Client: The target is yeast vacuolar protein sorting-associated protein 28.

Target sequence: HHHMFNAKYVAEATGNFITVMDALKLNYNAKDQLHPLLAELLISINRVTRDDFENRSKLIDWIVRINKLSIGDTLTETQIRELLFDLELAYKSFYALLD

Starting minibinder: PPDPQAAVHLVDLYRNARREGDRDTARFALEIAYGMYTPEDLEELERSARSREKARAFRELRELLEEYARSR

Folding the sequences together gives this model.
């Protein structure tokens, strides 16, 4: 079943996961910085698979929460840590799906 | 299997964006939902919904995605 995944789309989604997680590790916390990265990640995951995996829906919850922020708003340090944790689990689950 | 809570959140995102005239966010919500749900998934979610409010949301999303697919 893992041989059914498009290799280019997998590479793009993987790169997007790393990009968002790296941005969070560097304390990027502004809506204008994070929203486009999360949006691109979610779109790239859709190209790989329609299947659910653990924490996929939490990434949707996060982009909805971030979208509700005002233009000048940022995530708190606690929210950054929480998002990073949720992303790391989502990436692990995404990776496991590819086996 | 599709997550019904994510579908509810995407409908809420779409509705809020439409009320505020934010067409880019509304289209984004449909693009994400299109990648996660088929119309058949949303029919099933509508039938199994435990509240009328959620059932209406799933039906609305299904109709929106069918229209979105035609305009792509």
């Amino acid at each position: 079943h893992h041989h059914m995944f498009n290799a280019k789309y997998v590479a793009e989604a993987t790169g997007n996961f790393i990009t968002v997680m790296d941005a969070l590790k560097l304390n990027y916390n502004a809506k204008d910085q994070l929203h486009p990265l999360l949006a691109e990640l979610l779109i790239s995951i859709n190209r790989v698979t329609r299947d659910d995996f653990e924490n996929r829906s939490k990434l949707i919850d996060w982009i909805v929460r971030i979208n509700k922020l005002s233009i000048g708003d940022t995530l708190t340090e606690t929210q950054i840590r929480e998002l990073l944790f949720d992303l790391e689990l989502a990436y692990k689950s995404f990776y496991a799906l590819l086996d | 299997p599709p997550d019904p809570q994510a579908a509810v959140h995407l409908v809420d995102l779409y509705r809020n964006a439409r009320r505020e005239g934010d067409r880019d966010t509304a289209r984004f919500a449909l693009e994400i939902a299109y990648g996660m749900y088929t119309p058949e998934d949303l029919e099933e979610l509508e039938r199994s919904a435990r509240s009328r409010e959620k059932a209406r949301a799933f039906r609305e999303l299904r109709e929106l995605l069918e229209e979105y697919a035609r305009s792509r």

Consultant: Every structure and binding effect discussed here is inferred by computation, not observed in an experiment.

Client: What happens when the binder carries p.Asp3Ala, p.His9Lys and p.Glu44Arg?

Consultant: Predicted binding is greatly improved, and this mutant becomes the baseline. In the first helix, His9 hydrogen-bonds to target Asp61, whereas the positively charged Lys9 forms a salt bridge and lies against it. In the opening loop, Ala3 trades the aspartate's contacts with target Ser57 for a backbone hydrogen bond to target Asp52, and binder Pro2 settles against target Arg56. Position 44 has no lasting contact either way. Better charge pairing may help, but the substitutions share the credit.

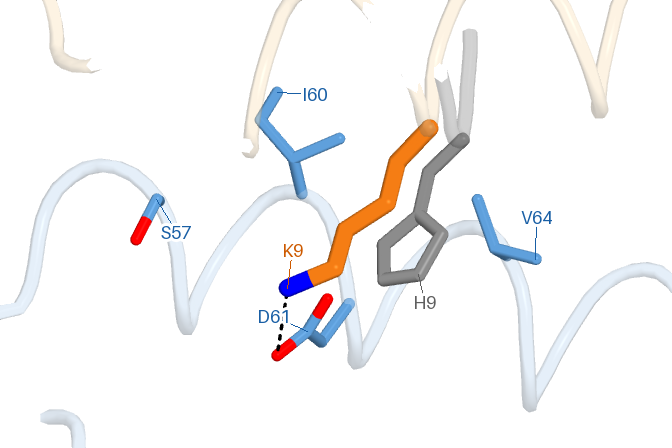
Position 9 in p.His9Lys near target Ser57, Ile60, Asp61 and Val64, with the old side chain gray, the new one orange and the target blue. Throughout, dashed lines are the polar contacts of just the one model drawn; only those that persist from model to model count as bonds in the text.

Client: With those in place, what about p.Pro1Phe, p.Leu13His and p.Ile32Gln?

Consultant: The modelled interaction gets much weaker, so the baseline stays. Ile32, in the second helix, rests on target Leu42 and Ile43 and bonds through its backbone to Asn46; polar Gln32 gives all that up. His13 keeps the leucine's contact with target Val64 but swaps Asn67 for a hydrogen bond to Asp61. The binder shifts, and Phe1 gains a backbone bond to target Asp51. The new polar contacts probably cannot repay the lost hydrophobic packing.

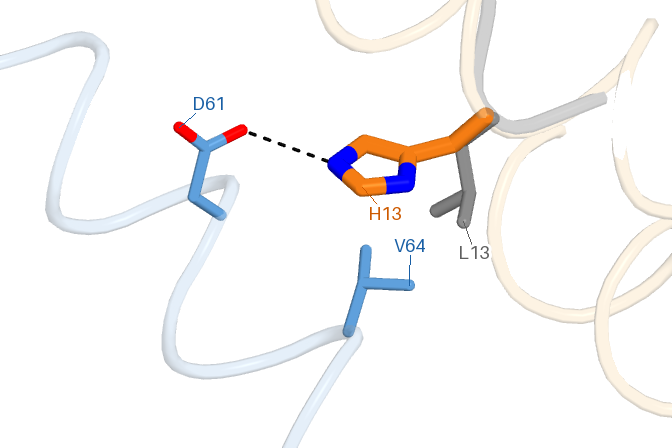
The substitution p.Leu13His beside target Asp61 and Val64, with the old binder laid onto the new pose.

Client: How do p.Pro2Phe, p.Asn16Gly and p.Phe28Met fare?

Consultant: They come out far behind in the prediction. Phe28, in the second helix, covers target Ala39, Ile43 and Ile63; flexible Met28 reaches His35 but leaves Ile43, as does binder Ile32. Phe2 loses the proline's contact with target Arg56, and binder Ala3 and Ala6 lose Asp52 and Ser57 respectively. Gly16 replaces a marginal contact and may also loosen the first helix.

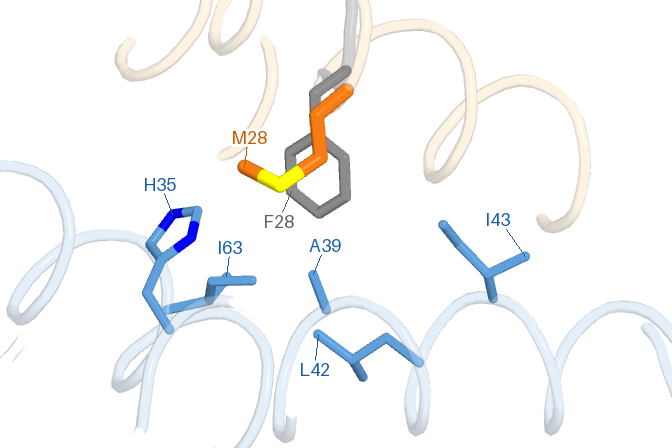
A view of p.Phe28Met among target His35, Ala39, Leu42, Ile43 and Ile63.

Client: And p.Pro1Asp with p.Lys9Arg?

Consultant: This mutant is predicted to bind much more weakly. Arg9 preserves the salt bridge to target Asp61, though not the lysine's packing. Asp1, like the proline, only grazes target Asp52, but it brings like charges together, and binder Pro2 comes off target Arg56. Keeping the salt bridge is evidently not enough.

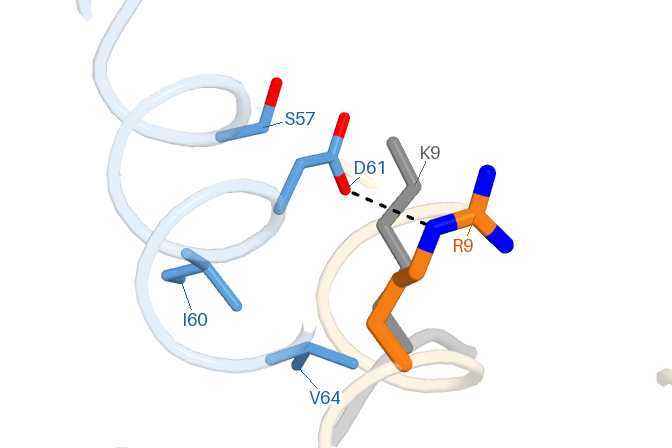
The site of p.Lys9Arg, showing target Ser57, Ile60, Asp61 and Val64.

Client: What do p.Pro2Ser, p.Leu13Lys and p.Tyr34Phe do?

Consultant: Predicted binding is sharply reduced, and no reliable bound arrangement emerges, so I can only reason from the old contacts. Leu13 lies against target Val64 and Asn67, and lysine would bring a charge to the nonpolar valine. Serine removes the proline ring that meets target Arg56. Tyr34 bonds to target Arg50 through its backbone, which phenylalanine could in principle still do.

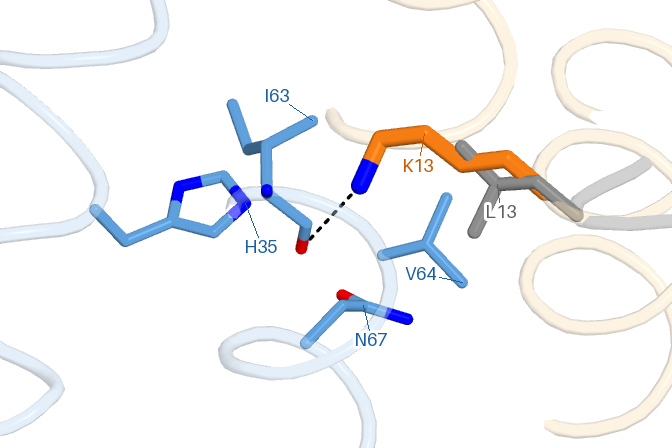
Close-up of p.Leu13Lys with target His35, Ile63, Val64 and Asn67.

Client: What about p.Ile32Val and p.Tyr37Met?

Consultant: The pair falls far behind in the prediction, with no trustworthy placement on the target. Valine is a carbon shorter than isoleucine and may fill the space against target Leu42 and Ile43 less well. Tyr37, just past the second helix, uses its backbone to bond to target Arg50, but its ring might support that loop's shape.

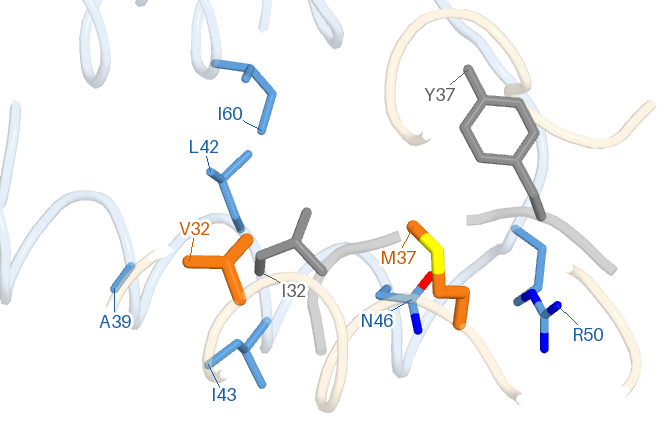
The substitutions p.Ile32Val and p.Tyr37Met near target Ala39, Leu42, Ile43, Asn46, Arg50 and Ile60.

Client: Suppose the binder has p.Pro2Lys, p.Thr25Tyr and p.Phe28Tyr.

Consultant: The modelled interaction is much weaker, and the binder's position becomes uncertain. Thr25, in the second helix, hydrogen-bonds to target Asn67, a role that bulky tyrosine may not fit. Tyr28 adds a hydroxyl to a ring lying on hydrophobic target residues, and Lys2 puts a positive charge where proline meets target Arg56. Any of these could contribute.

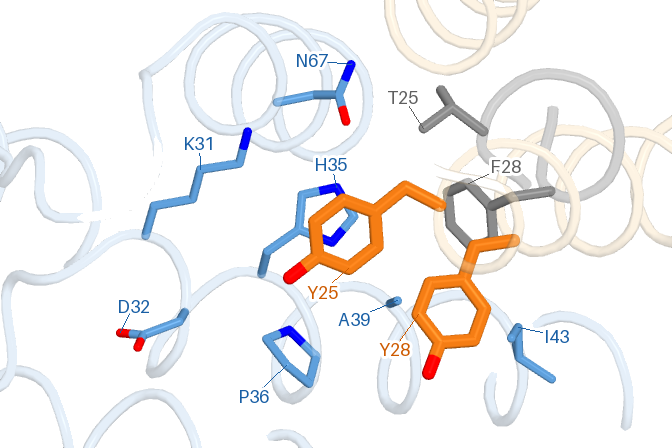
The sites of p.Phe28Tyr and p.Thr25Tyr, with target residues including His35, Ala39, Ile43 and Asn67.

Client: How does p.Glu20Gln with p.Tyr34Ser compare?

Consultant: Predicted binding is improved, and both substitutions join the baseline. Position 20, in the first helix, has no persistent target contact before or after losing its charge. Ser34 keeps the tyrosine's backbone hydrogen bond to target Arg50, so that bond needs no aromatic ring. These contacts don't explain the gain, and I cannot assign it to either substitution.

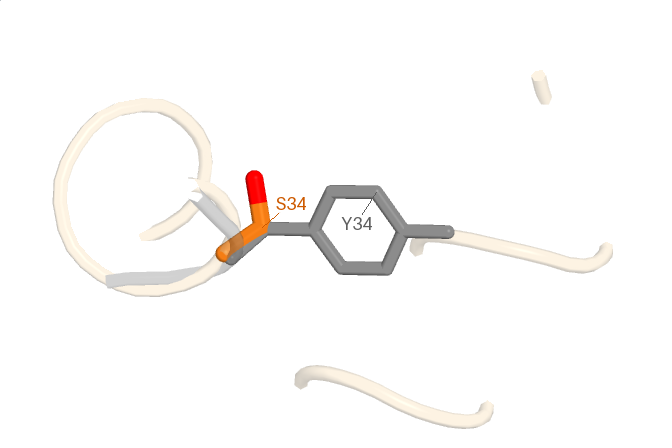
Close-up of p.Tyr34Ser, with no target residue near enough to be drawn.

Client: From that baseline, what do p.Pro1Ala and p.Phe28Tyr give?

Consultant: A large drop in predicted binding, without a dependable model of the complex. Pro1 only brushes target Arg50 and Asp52, while Phe28 now sits on target Ala39 and Ile63. Burying a hydroxyl there without a partner would be costly, so I suspect the tyrosine more, though it is not isolated.

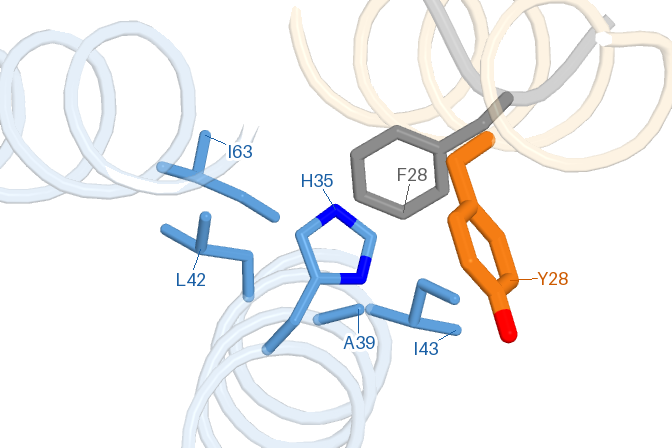
The substitution p.Phe28Tyr beside target His35, Ala39, Leu42, Ile43 and Ile63.

Client: And p.Pro1Tyr, p.Pro2Asn and p.Tyr37Arg?

Consultant: They are predicted to bind far more weakly, with no convincing docked position. In this baseline, Pro2 rests against both target Arg50 and Arg56, and replacing both prolines probably makes the opening loop floppier. Arg37 would also add positive charge where the binder's backbone bonds to target Arg50.

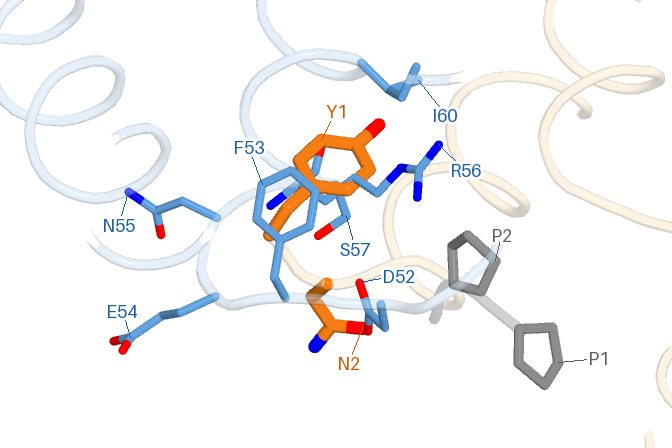
The substitutions p.Pro1Tyr and p.Pro2Asn laid onto the earlier design's pose, near target residues including Asp52, Arg56, Ser57 and Ile60.

Client: What comes of p.Ala6Val, p.Gly35Ser and p.Thr38Ser?

Consultant: The mutant comes out far behind in the prediction and cannot be placed with confidence. Ala6, in the first helix, fits against target Ser57 and Ile60, where branched valine may be too wide. Gly35 skims target Asn46, Thr49 and Arg50, perhaps leaving little room for a side chain. Ser38 lacks the methyl group of the threonine that leans on target Arg50.

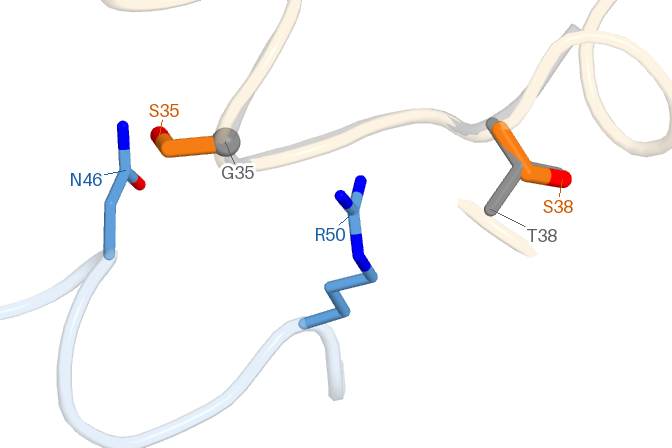
The substitutions p.Gly35Ser and p.Thr38Ser laid onto the earlier design's pose, beside target Asn46 and Arg50.

Client: How about p.Lys9Phe with p.Phe28Tyr?

Consultant: Predicted binding is greatly reduced, and the bound arrangement is unresolved. Lys9 only lightly touches target Ile60, Asp61 and Val64 in this baseline, but phenylalanine removes the charge that complements Asp61. Tyr28 has now accompanied a large predicted loss with different partners, which strengthens the suspicion against its hydroxyl without proving it.

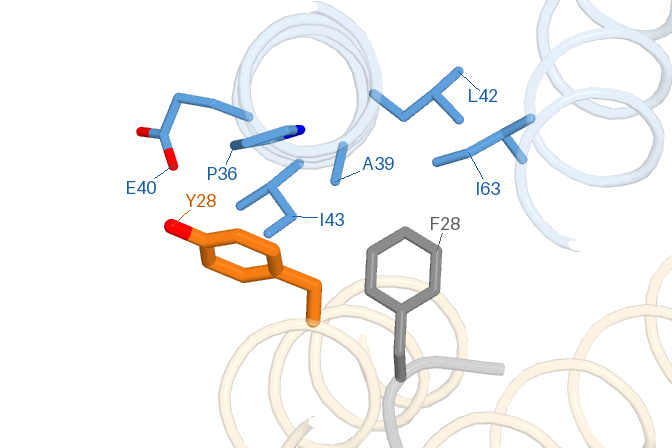
A view of p.Phe28Tyr among target Pro36, Ala39, Glu40, Leu42, Ile43 and Ile63.

Client: What is the effect of p.Ala6Val and p.Asn16Asp?

Consultant: The modelled interaction weakens greatly. Val6 keeps target Ser57 but loses Ile60, and binder Pro2 leaves target Arg56, although binder Phe28 picks up target Ile43. Asp16, like the asparagine, hardly reaches target Lys68, so its charge earns no salt bridge. The larger side chain at position 6 may be nudging that end of the binder out of place.

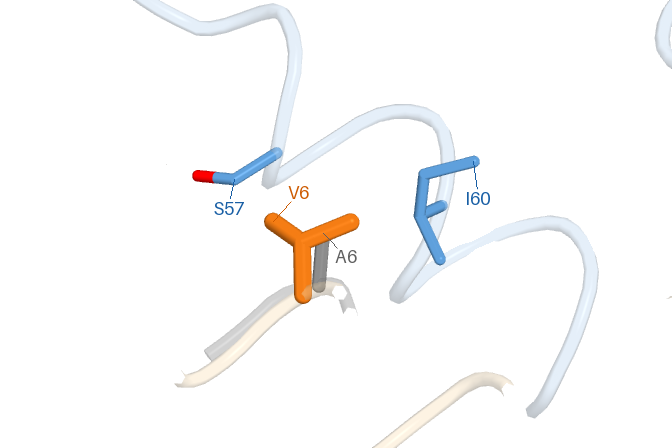
Position 6 in p.Ala6Val, next to target Ser57 and Ile60.

Client: And p.Pro2Ala with p.Thr25Ala?

Consultant: This mutant is predicted to bind much more weakly. Ala2 gives up the proline's packing on target Arg50 and Arg56, merely grazing Asp52. Ala25 has no hydroxyl, and the hydrogen bond to target Asn67 disappears. Binder Phe28 gains target Ile43, but that apparently cannot offset the losses.

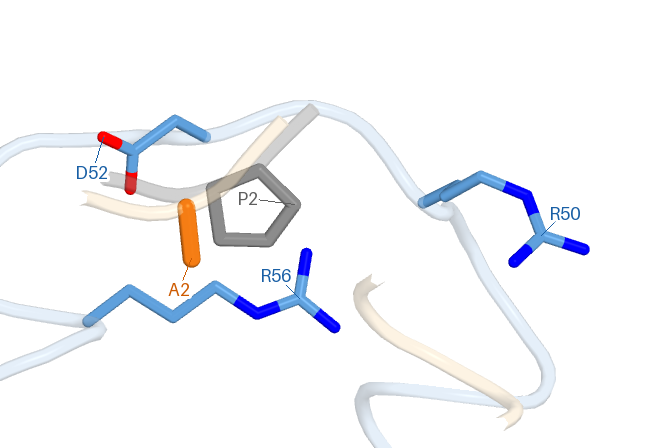
Close-up of p.Pro2Ala with target Arg50, Asp52 and Arg56.

Client: What happens with p.Gly35Gln and p.Met36Tyr?

Consultant: Predicted binding falls steeply, and no credible complex forms in the model. Met36, at the end of the second helix, lies on target Arg56 and Ile60, where a rigid ring may not follow the surface as methionine can. Gln35 adds bulk where glycine passes close to target Asn46 and Arg50. Crowding is a plausible cause.

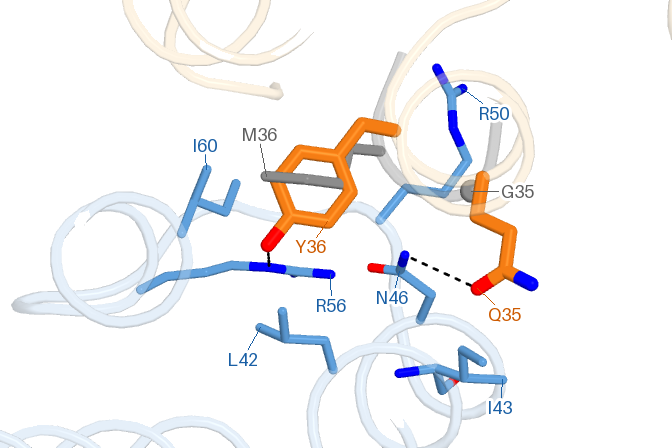
The sites of p.Met36Tyr and p.Gly35Gln near target Leu42, Ile43, Asn46, Arg50, Arg56 and Ile60.

Client: How do p.Glu31Phe, p.Ile32Met and p.Thr38Gln perform?

Consultant: They come out far behind in the prediction. Phe31 rests on target Ile43, which the glutamate scarcely touches in this baseline. Met32 keeps the isoleucine's contacts and adds packing on target Asn46, Gln38 stays against target Arg50, and binder Phe28 gains target Ile43. The contacts don't account for the loss; a more extensive interface need not be a more favorable one.

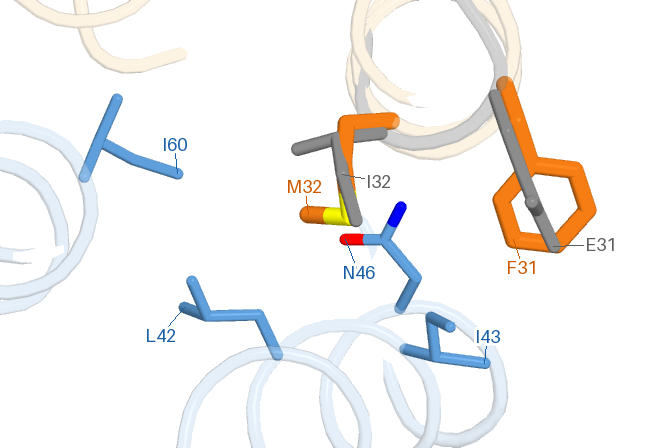
The substitutions p.Ile32Met and p.Glu31Phe beside target Leu42, Ile43, Asn46 and Ile60.

Client: What about p.Ala6Pro and p.Tyr37Phe?

Consultant: The modelled interaction gets much weaker. Pro6 keeps target Ile60 but loses Ser57, while binder Pro2 loses target Arg56 and binder Ala3 its bond to target Asp52. Phe37 retains the backbone bond to target Arg50, and binder Gly35 adds another. The losses cluster near position 6, suggesting that proline distorts the start of the helix.

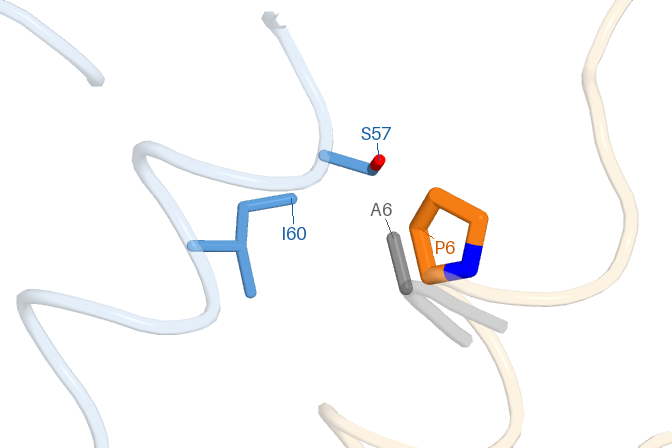
A view of p.Ala6Pro against target Ser57 and Ile60.

Client: And p.Pro1Tyr, p.Pro2Trp and p.Glu31Met?

Consultant: Predicted binding is reduced by a wide margin, with no reliable placement. Large aromatic rings replace the compact prolines, and tryptophan may not fit where Pro2 meets target Arg50 and Arg56. Met31 removes a charge from a position only loosely touching target Ile43 and Asn46, and its share is unclear.

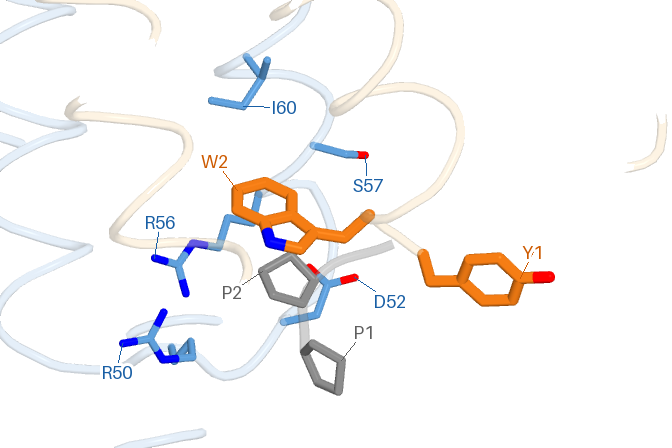
The substitutions p.Pro2Trp and p.Pro1Tyr near target Arg50, Asp52, Arg56, Ser57 and Ile60.

Client: What do p.Ala6Ile, p.Leu13Ala and p.Ser34Gly give?

Consultant: The mutant is predicted to bind far more weakly, and its position on the target is undetermined. Ile6 adds branched bulk against target Ser57 and Ile60, while Ala13 removes most of the side chain covering target Val64 and Asn67. Gly34 could still offer its backbone to target Arg50, but may destabilize the helix presenting it.

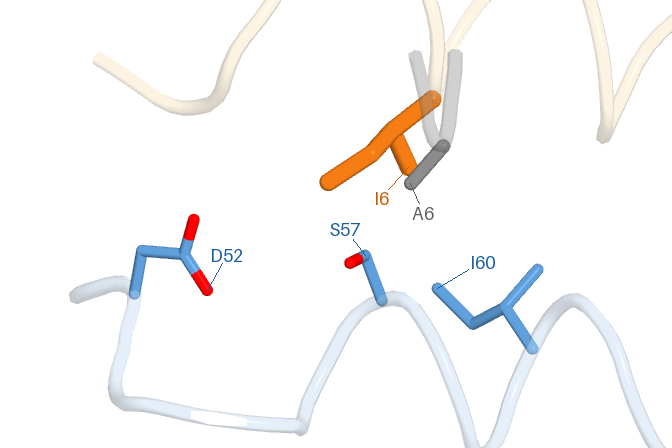
Close-up of p.Ala6Ile with target Asp52, Ser57 and Ile60.

Client: Which design is best overall?

Consultant: The one carrying p.Asp3Ala, p.His9Lys, p.Glu20Gln, p.Tyr34Ser and p.Glu44Arg. It is predicted to bind far more tightly than the starting binder, and its interface is modelled with confidence.

Final sequence: PPAPQAAVKLVDLYRNARRQGDRDTARFALEIASGMYTPEDLERLERSARSREKARAFRELRELLEEYARSR

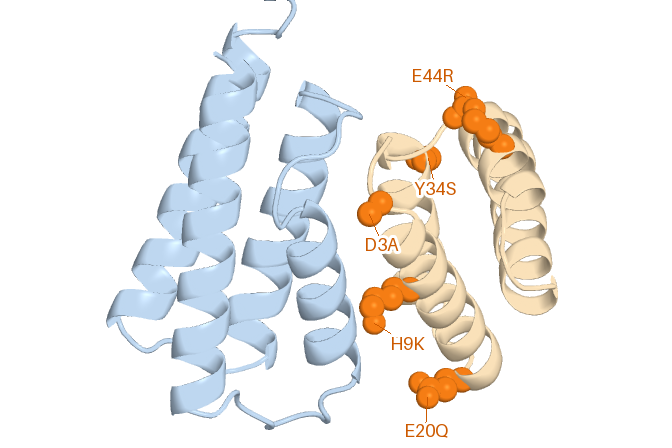
The whole final complex, with the target pale blue, the binder pale orange and the side chains that differ from the start as orange spheres.

Client: So what does this target want from a binder?

Consultant: The predictions favor closely fitted hydrophobic side chains on its helices: binder Phe28 on target Ala39 and Ile63, Ile32 on Leu42 and Ile43, Leu13 on Val64 and Asn67, Leu10 on Ile60, and Met36 on Arg56 and Ile60. They favor compact residues nearby, with binder Pro2 against target Arg50 and Arg56, Ala6 against Ser57 and Ile60, Thr38 against Arg50, and glycine at 35.

Among polar contacts, they favor binder Thr25 bonding to target Asn67, and backbone bonds from binder positions 3 to target Asp52, 32 to Asn46, and 34 and 37 to Arg50. Binder Lys9 suits nearby target Asp61, though its salt bridge does not persist in the final model.

They disfavor replacing the opening prolines, enlarging positions 6 or 35, shrinking or adding polarity to 13 or 32, and tyrosine at 28. Since every mutant combines substitutions, these preferences for individual positions remain inferences.